User: A phenylalanine on a strand, flanked by a helix, marks this site on an HTH LytTR-type domain-containing protein.

The target sequence is: MNVIYQNDDSIDSDSALIKTHSKFEDLEKLLEYVRAYNNKLNVKKDDHLYQIAINKFIRFYSGAKLVYAQTEKEEYHISKRLYELEEILPVQFVRVSNSEIINLDYVSHFSMSVGGIINIEFKNGTMTSSSRRYLKKIKEILYHEK

The starting 72-residue minibinder is: MSEEEREEAFAEFVKEGAEVVAETVEEYGKNNEPIDEIVRKFRKIAERLGIEYSTKRLKLLALVLVAEKAAQ

How do they meet?

Model: The binder's third helix lays Leu60, Leu63 and Val64 against a hydrophobic target patch that includes Phe110, Ile118 and Leu142, while its first helix covers target Tyr143. All structures and mutation effects here are inferred by computation, not measured. Each design is compared with the best so far, the incumbent.

User: True or false: R57M would cost the binder some of its binding.

Model: False; predicted binding is retained. In the third helix, Arg57 hydrogen-bonds to the target backbone at Val91, Ile141 and Leu142. Methionine instead rests against target Lys146, and new backbone bonds elsewhere, to target Met112 and Ser108, may compensate. The start remains the incumbent.

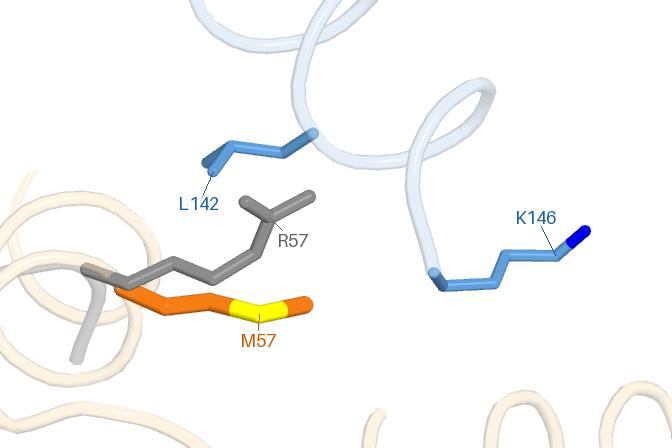
R57M near target Leu142 and Lys146, with the old binder overlaid on the new pose, the old side chain gray, the new orange and target residues blue. In every panel, a dashed line is a polar contact in that particular model; the text goes by what most predictions agree on, which may be fewer bonds.

User: Is E7K+K59R a poorer binder than the incumbent?

Model: No, it is predicted to be equivalent, and is not kept. Position 7 in the first helix has no steady target contact either way, and arginine at 59 leans on target Phe110 as lysine does.

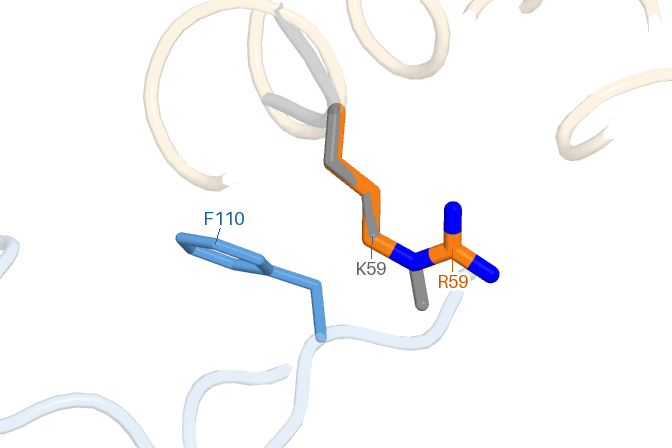
K59R beside target Phe110.

User: Would L65E be preferred for engaging the target?

Model: No; neither is predicted to bind better, so Leu65 stays. This third-helix leucine touches target Lys139. Glutamate adds a salt bridge there and a hydrogen bond to target Tyr143, perhaps only repaying the cost of drawing a charge out of water.

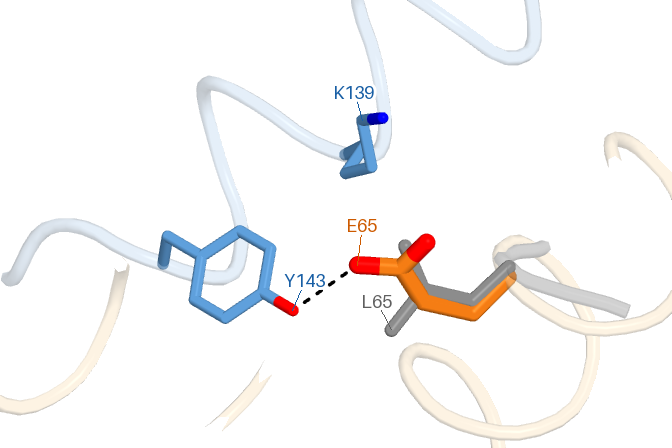
L65E with target Lys139 and Tyr143.

User: True or false: R57I+L63N makes a weaker binder.

Model: True, it is predicted to be far weaker, and is dropped. No reliable pose emerges. Isoleucine cannot make Arg57's side-chain hydrogen bonds, and polar asparagine replaces a leucine lying against target Phe110 and Ile118. Either could be responsible.

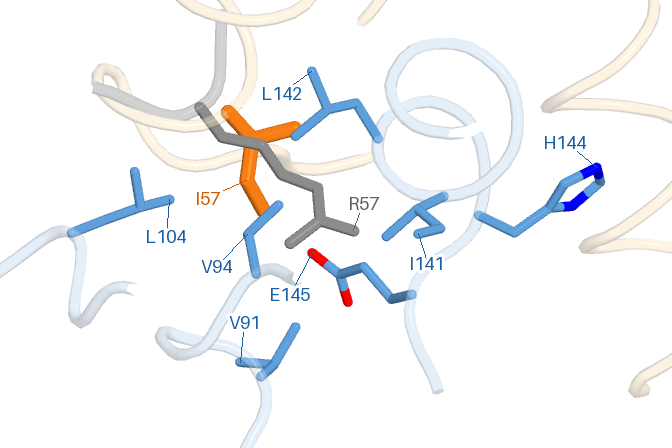
R57I overlaid on the earlier pose, near target Val91, Ile141 and Leu142.

User: Following K56R, how does the binder compare?

Model: It binds better in the prediction and becomes the incumbent. This third-helix position trades packing and a backbone hydrogen bond at target Val107 for the same at Val91, moving away from target Lys123, which may ease charge repulsion. Binder Lys30 and Ile35 also gain backbone bonds to target Met112 and Ser108, though these appear with R57M too, without net benefit.

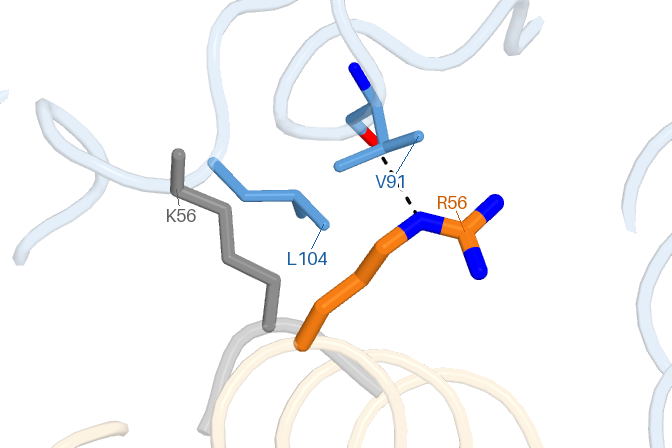
K56R near target Val91 and Leu104, with the old binder overlaid on the new pose.

User: True or false: L63F+V64L would cost some binding.

Model: True, the predicted loss is large, and both are discarded. Binder Leu63 touches target Phe110 and Leu135; phenylalanine also reaches Ile120, Ser130 and others. Leucine at 64 swaps target Ile138 for Leu142. The pair may be too bulky to seat the helix well, despite touching more.

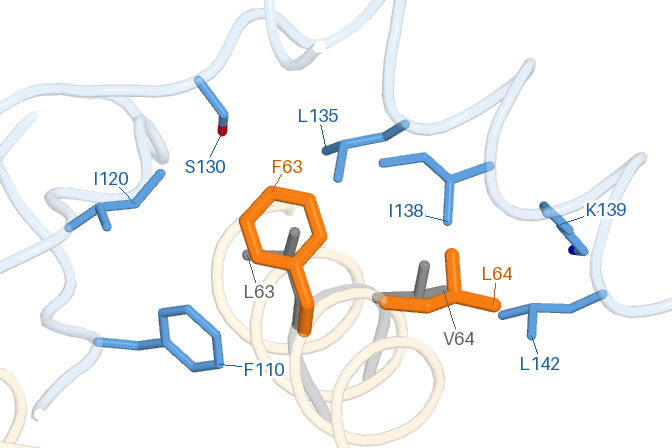
L63F+V64L among target Phe110, Ile120, Leu135 and Leu142.

User: Is L63W+A71N a poorer binder than the incumbent?

Model: Yes, it is predicted to be poorer, so the incumbent stands. Tryptophan leaves target Leu135 and lies along Phe110, Ser111 and Met112, while position 71 only grazes the target either way. The pose shifts and binder Lys30 loses its backbone bond. Bulk at 63 is a plausible cause, but is not isolated.

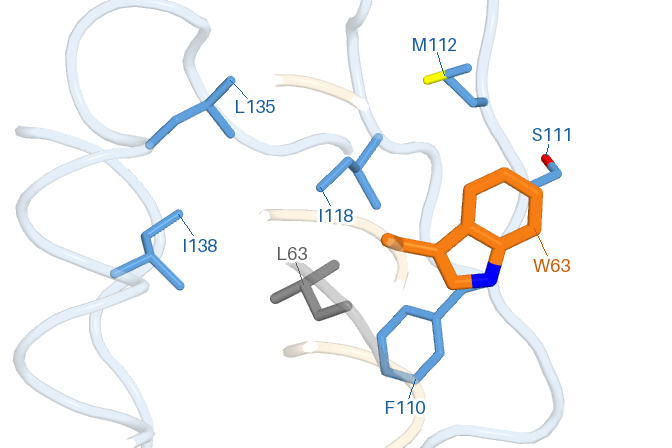
L63W among target Phe110, Met112, Ile118 and Leu135.

User: Would I35T be preferred?

Model: No, the incumbent is expected to bind far better and stays. In the second helix, Ile35 nestles against target Val107, Ser108 and Phe110, pairing its backbone with Ser108. Threonine holds no steady contact and the binder shifts, suggesting that a nonpolar side chain secures this pairing.

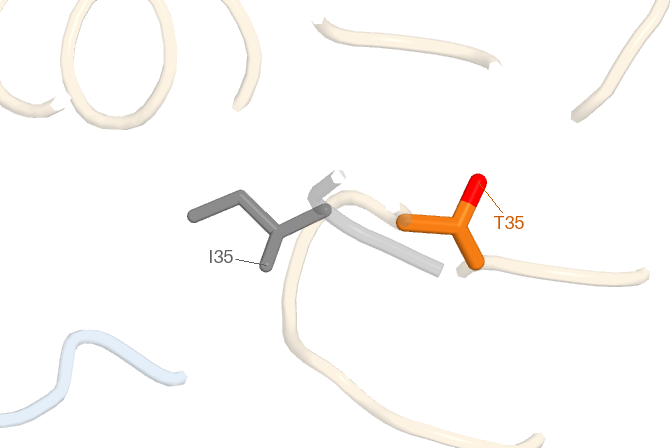
I35T, with the old binder overlaid on the new pose.

User: True or false: E7D+V64A weakens the binder.

Model: True, modelled binding weakens, and neither is kept. Aspartate preserves Glu7's salt bridge to target Lys146 in the current pose. Alanine at 64 keeps target Lys139 but loses Ile138, so reduced hydrophobic packing is the likelier, though unproven, explanation.

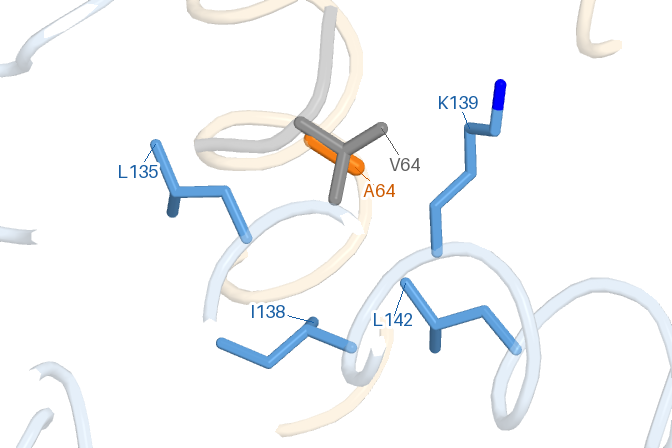
V64A facing target Leu135, Ile138, Lys139 and Leu142.

User: Following I35V+E68D, how does binding compare?

Model: It is predicted to improve, making this the incumbent. Valine keeps the backbone bond to target Ser108 and touches His109 instead of Val107. Similar in shape to threonine, it supports the case for nonpolar chemistry here. Asp68, in the third helix, keeps the salt bridge to target Lys139 without the packing. Binder Val64 and Val66 gain target Leu142 and Met112, respectively. Neither mutation can be credited alone.

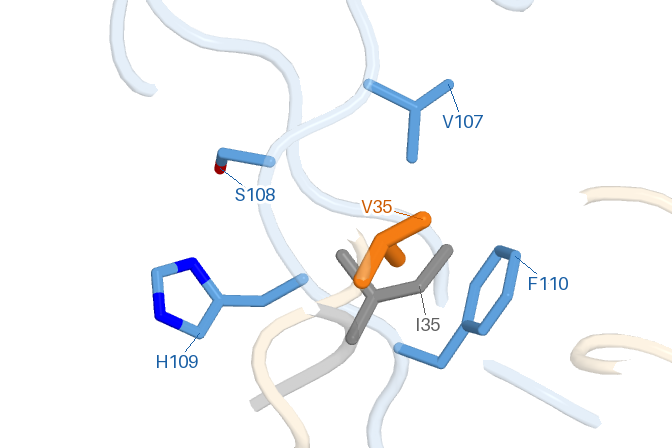
I35V along target Val107, Ser108, His109 and Phe110.

User: True or false: R6L would cost some binding.

Model: False; computed binding is retained. Arg6, in the first helix, only brushes target Lys146, and leucine makes no lasting contact, so little seems at stake. Arg6 stays.

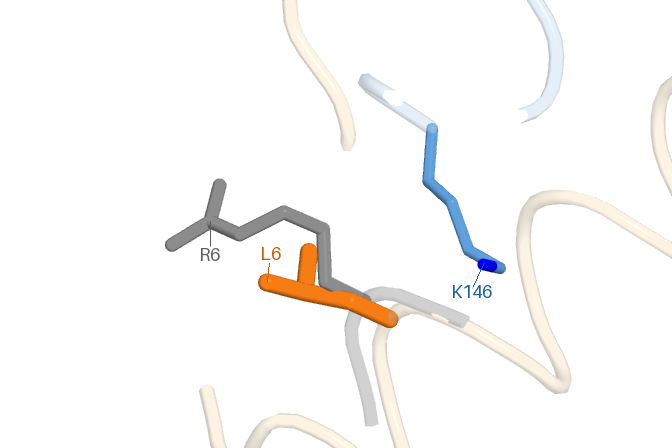
R6L near target Lys146.

User: Is P34L a poorer binder?

Model: Yes, far poorer by prediction, so proline stays. Binder Pro34 sits in a loop against target His109. Leucine loses that contact, the pose moves, and binder Lys30's backbone bond disappears. Proline's rigidity may shape the loop to follow the target strand.

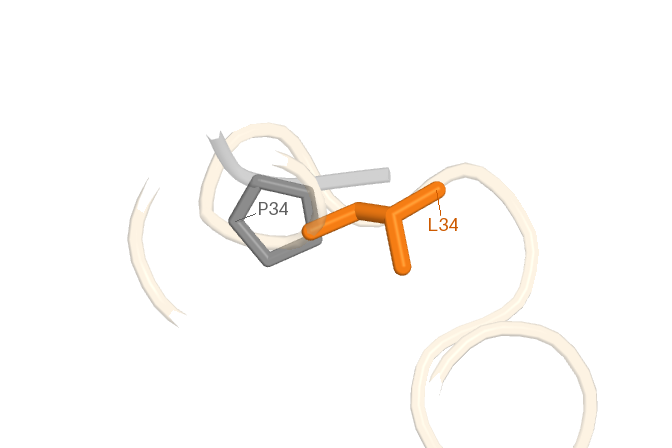
P34L, with the old binder overlaid on the new pose.

User: Would K30M+R57W be preferred?

Model: No, the incumbent is predicted to bind better and remains. Methionine at loop position 30 preserves the packing and backbone bond with target Met112. Tryptophan touches target Leu142 but forfeits Arg57's salt bridge to target Glu145 and its hydrogen bonds to the target backbone. Since methionine at 57 is tolerated in the starting design, bulk may matter as much as lost polarity, and K30M may contribute.

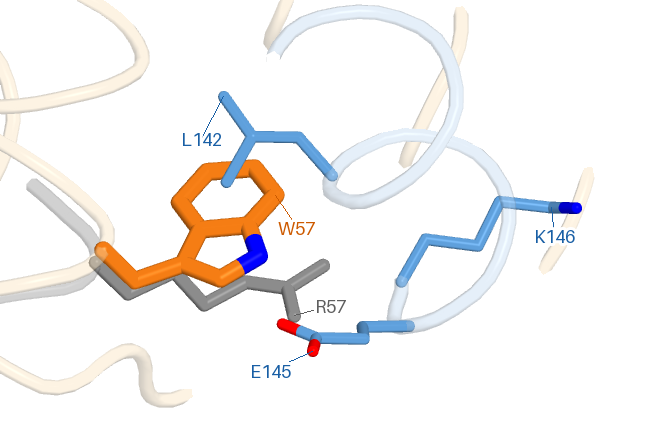
R57W beside target Leu142, Glu145 and Lys146.

User: True or false: A70N makes a weaker binder.

Model: True, predicted binding falls sharply, and it is dropped. Ala70, late in the third helix, sits against target Met112, which asparagine hardly touches; binder Arg57 also loses packing against target Glu145. A larger polar group probably suits methionine poorly, though these modest changes do not fully explain the drop.

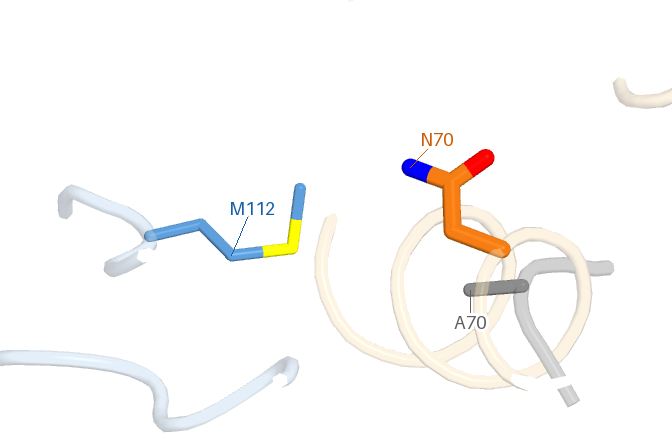
A70N near target Met112, with the old binder overlaid on the new pose.

User: Following E33L, how does the binder compare?

Model: It is predicted to bind better and becomes the incumbent. This loop residue keeps its backbone bond and packing with target Phe110 and now also reaches Met112. Covering both with a nonpolar side chain apparently outweighs losing binder Asn32's hydrogen bond to target His109.

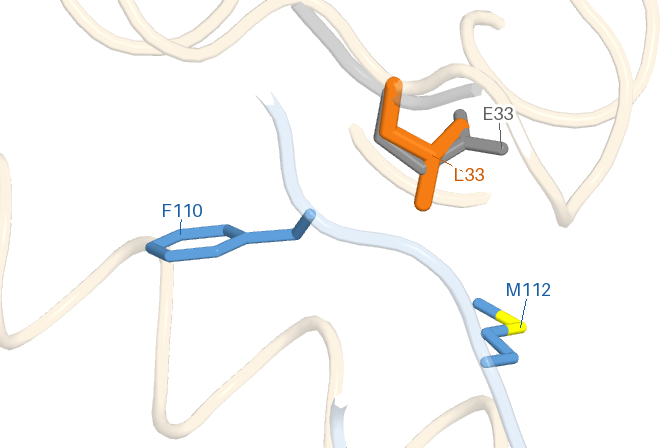
E33L beside target Phe110 and Met112.

User: True or false: F10V would cost some binding.

Model: False; modelled binding holds, though Phe10 stays. This first-helix ring lies against target Tyr143 and Lys146, while valine makes no steady contact, suggesting that this packing is dispensable.

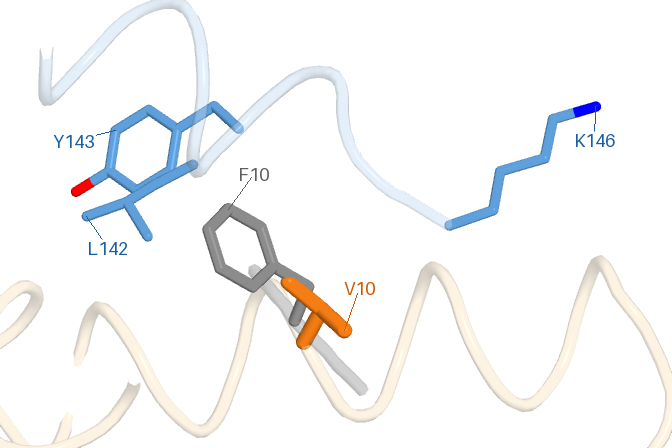
F10V near target Leu142, Tyr143 and Lys146.

User: Is V66A a poorer binder?

Model: No, it is predicted to be equivalent, and is not adopted. In the third helix, Val66 presses on target Phe110, Met112 and Ile118, which alanine only skims. New contacts from binder Asn31 to target Ser111 and binder Ala70 to target Gly116 may compensate.

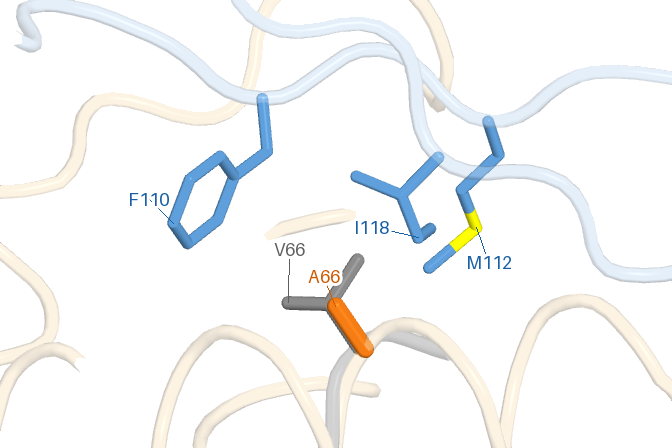
V66A facing target Phe110, Met112 and Ile118.

User: Which design is best overall?

Model: The one carrying E33L+I35V+K56R+E68D, which has a confidently modelled interface and is predicted to bind far better than the start.

Its sequence is: MSEEEREEAFAEFVKEGAEVVAETVEEYGKNNLPVDEIVRKFRKIAERLGIEYSTRRLKLLALVLVADKAAQ

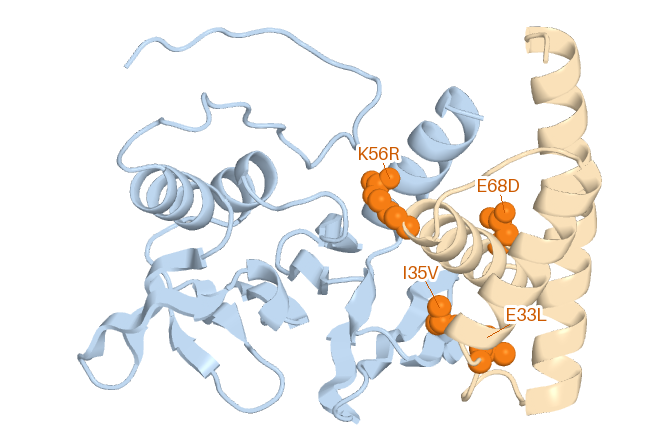
The final complex, with the target pale blue, the binder pale orange and side chains that differ from the start as orange spheres.

User: What does this target want from a binder?

Model: The predictions favor backbone pairing from binder positions 30, 33 and 35 to target Met112, Phe110 and Ser108, supported by leucine at 33, proline at 34 and a nonpolar residue such as valine at 35.

Alongside, they favor medium-sized aliphatic side chains on the hydrophobic patch: binder Leu63 and Val64, with the untested Leu60 nearby, and small Ala70 against target Met112. Around the rim, binder Arg56 reaches the backbone of target Val91, and an acidic residue at 68 pairs with target Lys139.

Binder positions 6, 10, 65 and 66 tolerate the substitutions tried. The predictions argue against polar replacements at 35 or 70 and against losing Pro34. Less certainly, because those mutations come in pairs, they disfavor aromatic or polar residues at 63, resizing Val64, and tryptophan at 57.